Mutating a nanobody against a Streptomyces HEAT repeat protein

The target was a HEAT repeat domain-containing protein from an unclassified Streptomyces, possibly a single domain of it: MRDGDLLPEITRALLSLAEAPDADVRGEAAAALAGSPDRTPAVADALAVLLGEDNQLVRLEAAYGLALRDDPRTAEAIERVGPLGDGFEHDPRVDGLWRWRWRNGNSPGE

The starting nanobody, numbered sequentially along its chain, was: QVQLVETGGGLVQPGGSLRLSCTASGFNFGNYLTTWYRQAPGKQRELVAVILRKVGPANYTDSVRGRFTISRDNTKNMVYLQMNSLKPEDTAVYYCNVQNSGSWGQGTQVTVSS

The two are predicted to dock like this:
Amino acid sequence: MRDGDLLPEITRALLSLAEAPDADVRGEAAAALAGSPDRTPAVADALAVLLGEDNQLVRLEAAYGLALRDDPRTAEAIERVGPLGDGFEHDPRVDGLWRWRWRNGNSPGE
Amino acid sequence: QVQLVETGGGLVQPGGSLRLSCTASGFNFGNYLTTWYRQAPGKQRELVAVILRKVGPANYTDSVRGRFTISRDNTKNMVYLQMNSLKPEDTAVYYCNVQNSGSWGQGTQVTVSS
Repeated sequence: MRDGDLLPEITRALLSLAEAPDADVRGEAAAALAGSPDRTPAVADALAVLLGEDNQLVRLEAAYGLALRDDPRTAEAIERVGPLGDGFEHDPRVDGLWRWRWRNGNSPGE
Repeated sequence: QVQLVETGGGLVQPGGSLRLSCTASGFNFGNYLTTWYRQAPGKQRELVAVILRKVGPANYTDSVRGRFTISRDNTKNMVYLQMNSLKPEDTAVYYCNVQNSGSWGQGTQVTVSS
């Protein structure tokens, strides 16, 4: 079975939800878009818009989704997440962002 | 491995209703987006409905909007598709899927007789 042809339809549905008036809906759409196998620019652009959300965890989802795509906005996205408090020491999204930052050579020699 | 089982299909007259059920083993629906798809004879599989993990009904393809309702019961690890006002064009095998599962069930046949 070929499920690659279904991805554009599901992406369109998720992009619509990412623009919903309800912030909780937008946040859940951010999580779904970040985890999507869709690597097209439309998803990355939507994640970048979601970096503007008031909820820090939604910004974290968006930044993580950009990092998974190796998107050039990822460095800015990490800054847009802002300082995380206690409890994120083992968060796989945080680990993913720091691994991205390490691979891209920005940490040690700023 | 994720196993998805669709049930509730059958033969129904135009205008009738059916309720499809999707169960999963080896996977929790509550952490992932869940979708219903369908494939009619001679056609490509198409999206029917999508539901987000924490909120109510999400989105539908235009051809079923207002007639179908996707819902979820995370305590039973089940997702449902309520299909009302069925049309012959809804005749298809219906499949549920979860984002990132990579697995498909056998589907459940819905036949709307003309």

All structures and outcomes here were computed rather than measured, and real binding may differ.

The first variant, K54Q in the binder's CDR2, ranked worse than the starting design. The mutation removed a positive charge, but the model could not place either design reliably on the target, so no contact could be blamed. The starting design remained the running best.

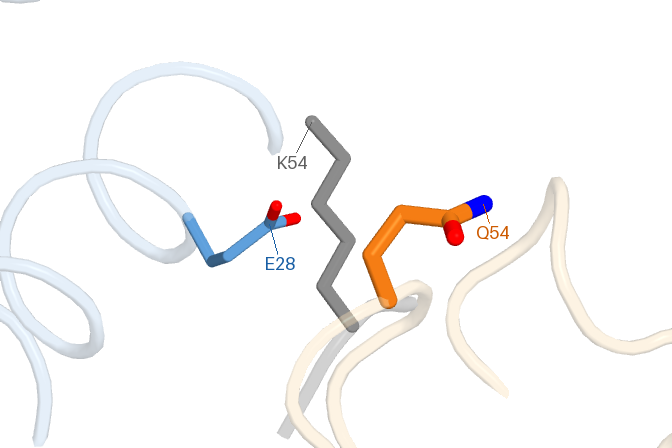
K54Q beside target E28, with the old side chain in gray, the new one in orange and target residues in blue. These views use one predicted model apiece and draw its polar contacts as dashes; the discussion ignores those that don't recur across predictions.

L52A, also in CDR2, was predicted to be deleterious. Alanine offers much less hydrophobic surface than leucine, although with the binding mode still unsettled, any loss of packing was conjecture. Leucine was kept.

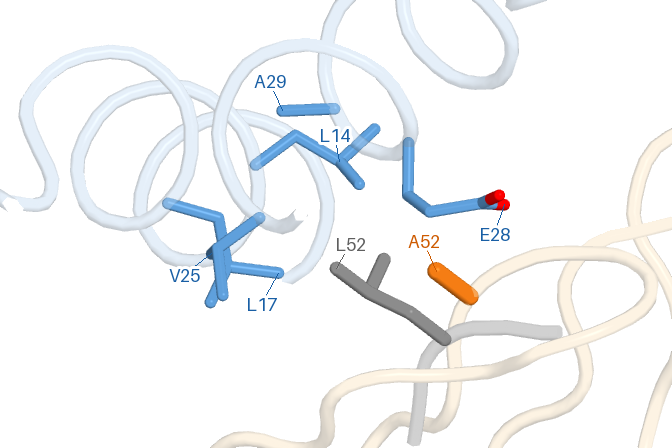
L52A with target L14, L17, V25, E28 and A29.

The predicted effect of K54R was about neutral, and lysine stayed. Since arginine preserved the charge that glutamine had removed, a positive side chain may have suited this position opposite an acidic target. No dependable complex was available to support that idea.

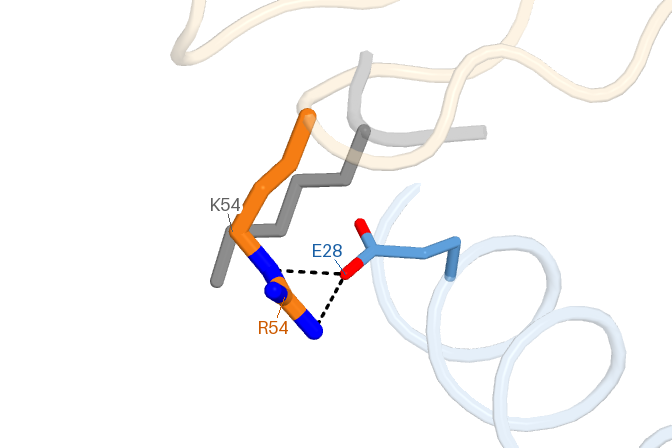
K54R beside target E28.

L33G in CDR1 made the nanobody less likely to bind, by the model. Glycine removes a hydrophobic side chain and loosens the backbone, and either change might have mattered. The placement on the target was again too uncertain to tell, and the mutation was dropped.

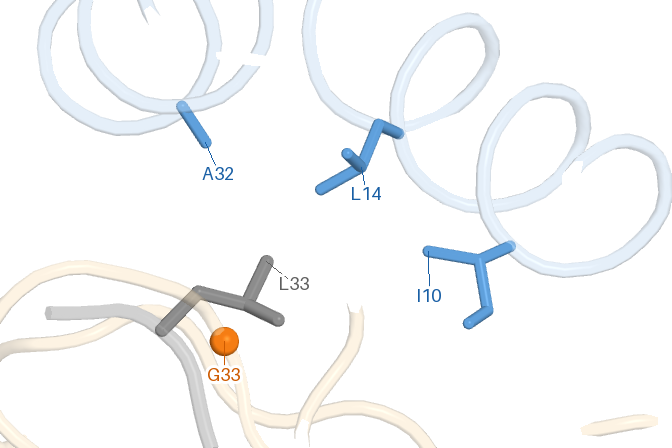
L33G with target I10, L14 and A32.

P57A in CDR2 ranked far better. With proline there had been no convincing arrangement of the two proteins, whereas now a defined complex appeared, with the binder's A57 resting against target V25. A methyl group alone seemed too small to explain such a gain. Proline restricts backbone angles and lacks an amide hydrogen, so its removal may have let CDR2 adopt a shape that fitted the target. This variant became the running best.

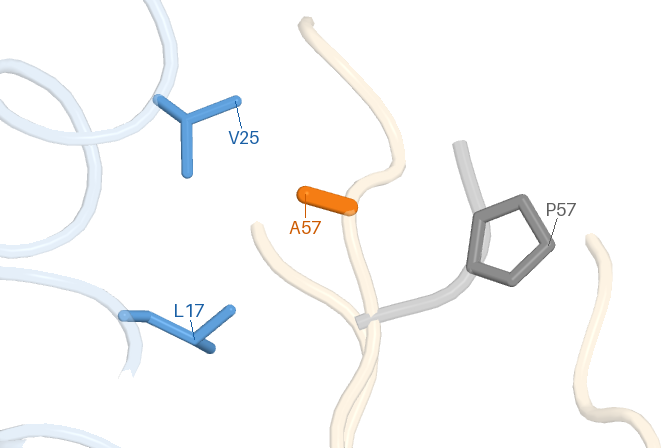
P57A with target L17 and V25.

On that background, L52I was predicted to be strongly deleterious. The binder's L52 had lain against target L17, E28 and A29, while isoleucine touched V25 and E28 instead. Elsewhere, binder R53 gained packing against target E28, and binder E46 was no longer close to the like-charged target E9, but these changes did not compensate. Isoleucine is the same size as leucine but branches nearer the backbone, which suggested that shape mattered here. The mutation was discarded.

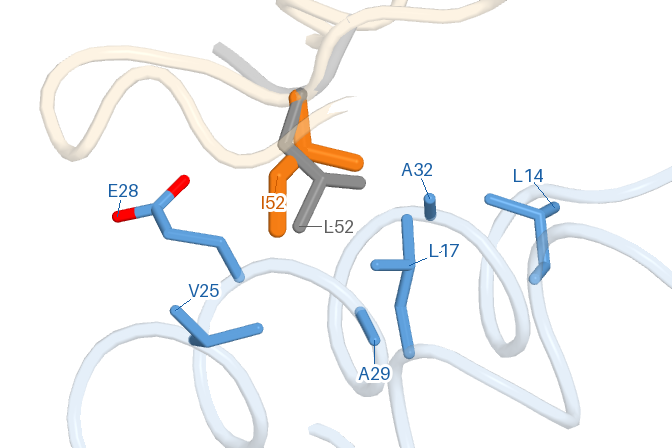
L52I with target L14, L17, V25, E28, A29 and A32.

L52Y ranked far worse than the running best. Leucine's contacts with target L17, E28 and A29 gave way to a complex that the model could no longer define. With smaller, differently branched and larger side chains all having fared poorly, the site appeared to need a close fit that leucine supplied. L52 was retained.

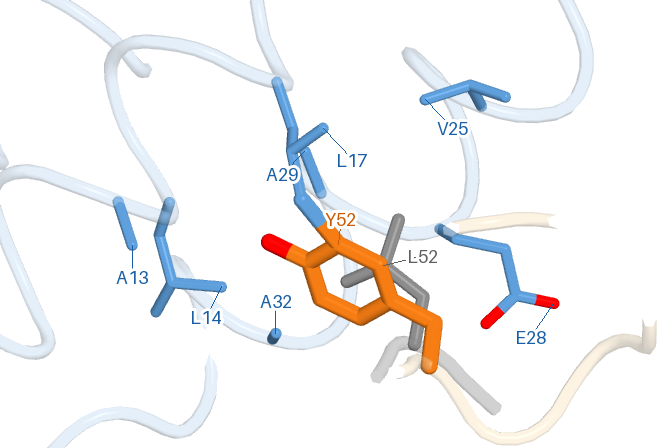
L52Y with target A13, L14, L17, V25, E28, A29 and A32.

The predicted effect of G102D in CDR3 was positive. Neither glycine nor aspartate made a lasting contact with the target, so the interface did not explain the gain. Replacing a flexible glycine could have steadied the loop. The mutation joined P57A in the running best.

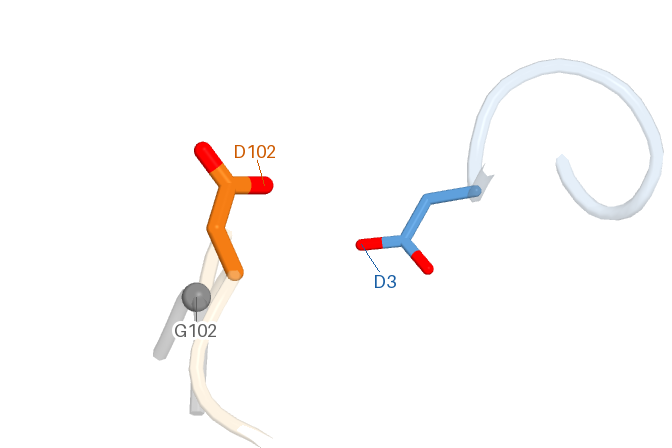
G102D with target D3.

Q99L, in the same loop, made the design far less likely to bind, by the model. The binder's Q99 had formed a hydrogen bond to the backbone of target A32. A leucine side chain cannot do this, and it leaned on target I10 and P37 instead. Binder N100 also gained packing against target P37, and the backbones of binder K54 and V55 formed hydrogen bonds to target E28, but the salt bridge from binder R53 to target E61 disappeared. The new contacts apparently could not replace the polar anchors that were lost, and glutamine stayed.

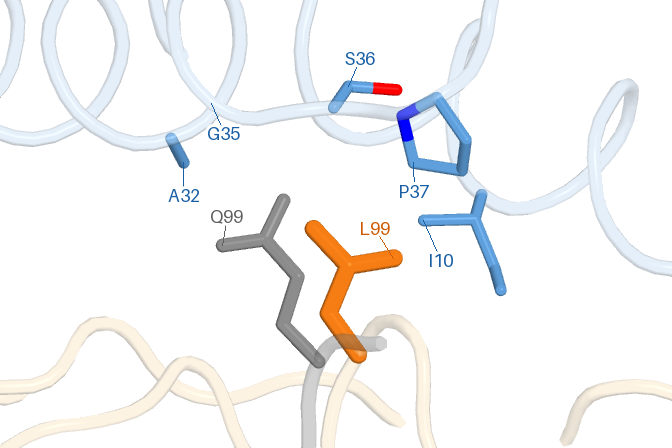
Q99L with target I10, A32, G35, S36 and P37.

V50I in CDR2 was predicted to be neutral. Valine had only grazed target A13 and L17, while the slightly larger isoleucine packed against target L14. The site seemed to accept either hydrophobic residue without rewarding the closer contact, and the running best kept valine.

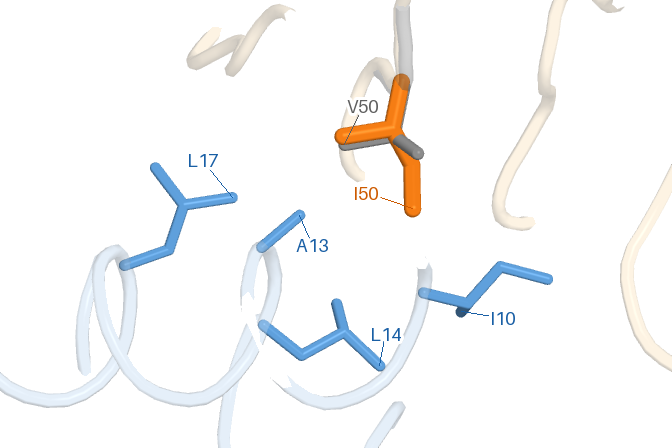
V50I with target I10, A13, L14 and L17.

F29L in CDR1 ranked better. This position had no consistent contact with the target before or after the mutation, leaving the improvement unexplained by the interface. The smaller side chain may have altered how CDR1 packed against the nanobody's own core. F29L was carried forward along with P57A and G102D.

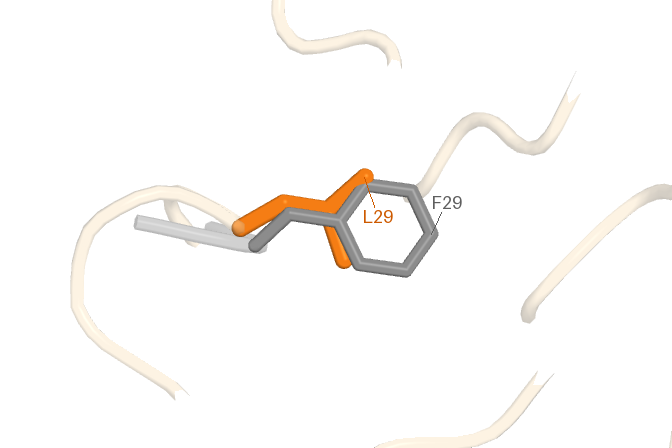
F29L, with no target residue near enough to be drawn.

The neighboring mutation G30S ranked about the same as the running best. Neither residue engaged the target in a sustained way, and the loop seemed indifferent to a small polar side chain here. The mutation was not adopted.

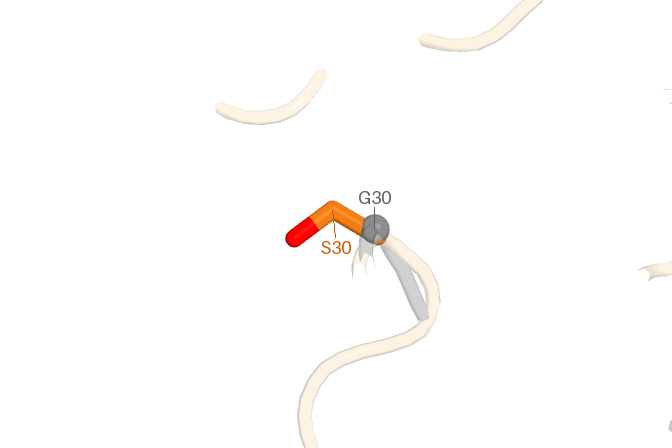
G30S, with no target residue within drawing range.

The predicted effect of V55T in CDR2 was negative. Valine had packed against target D24, V25 and E28. Threonine, which is similar in shape, kept those contacts and added hydrogen bonds to E28 through its side chain and backbone. The backbones of binder R53 and K54 also bonded to that glutamate. However, binder R53 lost its salt bridge to target E28, and binder L52 lost its contact with target A29. The hydroxyl may have reorganized the loop around E28 at the expense of more useful interactions, showing that extra hydrogen bonds need not improve a design. Valine was kept.

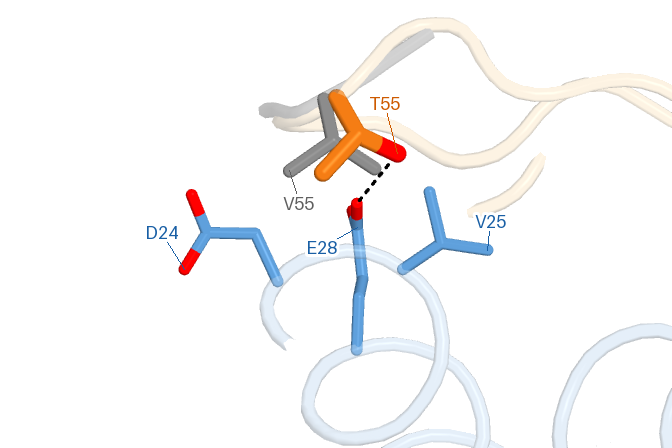
V55T with target D24, V25 and E28.

T34M in CDR1 was predicted to be strongly deleterious. Neither threonine nor methionine held a contact with the target, yet the hydrogen bonds from binder Q99 and N100 to the backbone of target A32 and G35, respectively, were lost. The longer side chain may have disturbed the nanobody's internal packing and shifted CDR3. The running best was unchanged.

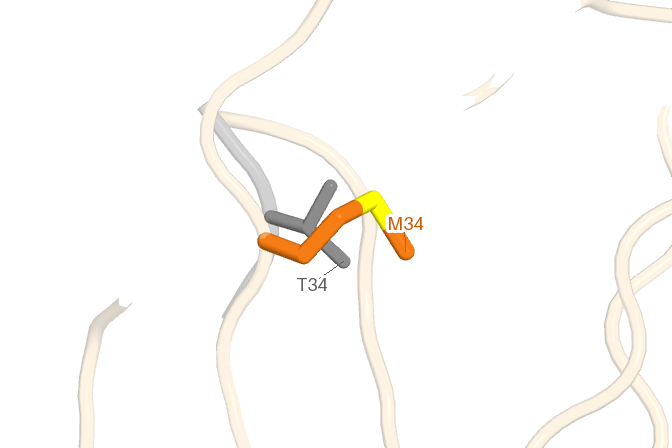
T34M, with no target residue close enough to appear.

Q99L was tried again, now with F29L present, and ranked far worse. The hydrogen bond to the backbone of target A32 was once more exchanged for packing against target I10. This time binder N100 also lost its bond to the backbone of target G35, and binder L52 lost contact with target A29. The secondary changes differed between the backgrounds, which pointed to the missing glutamine amide as the likely common cause. Q99 was retained.

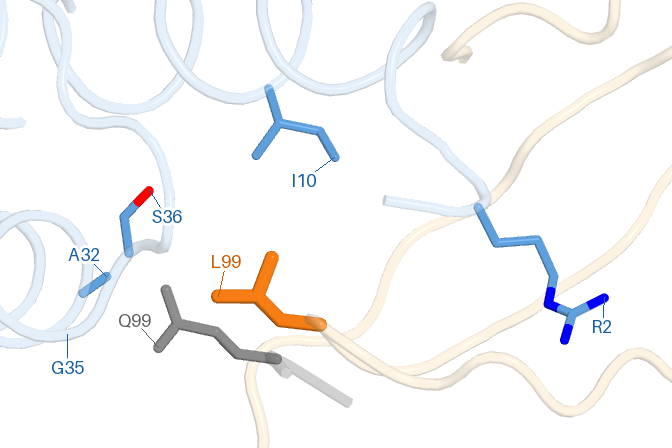
Q99L with target R2, I10, A32, G35 and S36.

R53G in CDR2 left the nanobody far less likely to bind, by the model. Arginine had packed against target E28 and formed salt bridges with both E28 and E61, whereas glycine only brushed E28. Binder K54 also lost its packing against that glutamate, and binder Q99 and N100 lost their hydrogen bonds to the target backbone. A new contact between binder A57 and target L17 did not make up for this. The arginine's charge and reach probably helped hold both CDR2 and CDR3 in position, though glycine's flexibility could have added to the damage. The mutation was rejected.

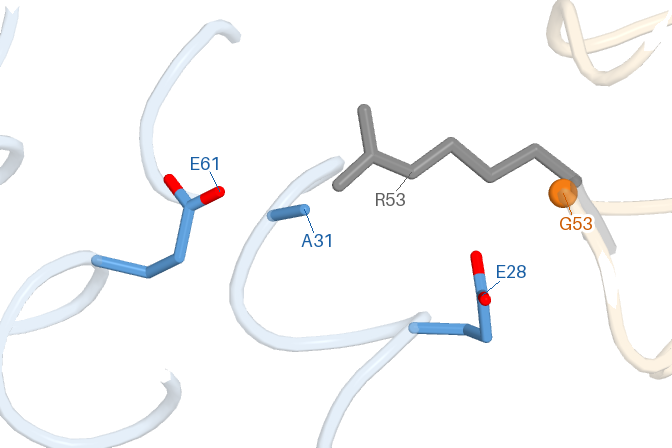
R53G with target E28, A31 and E61.

The best design overall carried F29L, P57A and G102D. It ranked far better than the start and had a confidently predicted interface. Its sequence was: QVQLVETGGGLVQPGGSLRLSCTASGFNLGNYLTTWYRQAPGKQRELVAVILRKVGAANYTDSVRGRFTISRDNTKNMVYLQMNSLKPEDTAVYYCNVQNSDSWGQGTQVTVSS

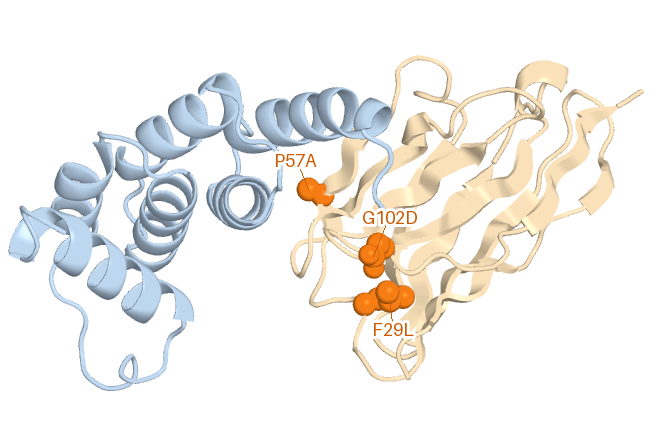
The whole final complex, with the target in pale blue, the binder in pale orange and the side chains that differ from the start as orange spheres.

Against this target, the predictions favored a well-fitted hydrophobic contact flanked by polar anchors. In the binder's CDR2, they favored leucine at 52 against target L17, V25, E28 and A29, and arginine at 53 to pair with target E28 and E61. Valine at 55 and alanine at 57 covered target V25, while lysine at 54 lay against target E28 and could perhaps be replaced by arginine. In CDR3, the amide side chains of Q99 and N100 suited the target backbone at A32 and G35, although only Q99 was tested by mutation.

The modelled interface also included binder L33 against target L14, and binder N59 against target A13 and L17, with a hydrogen bond to the A13 backbone. The nanobody framework contributed untested contacts as well: Y37, R45 and L47 lay across target L6, E9 and I10, and Q44 formed a hydrogen bond to target D5. Away from the contacts, the predictions preferred leucine at binder position 29 and aspartate at 102. In the binder, they argued against proline at 57, a change of size or branching at 52, glycine at 33 or 53, threonine at 55, methionine at 34, and trading the hydrogen bond at 99 for hydrophobic packing.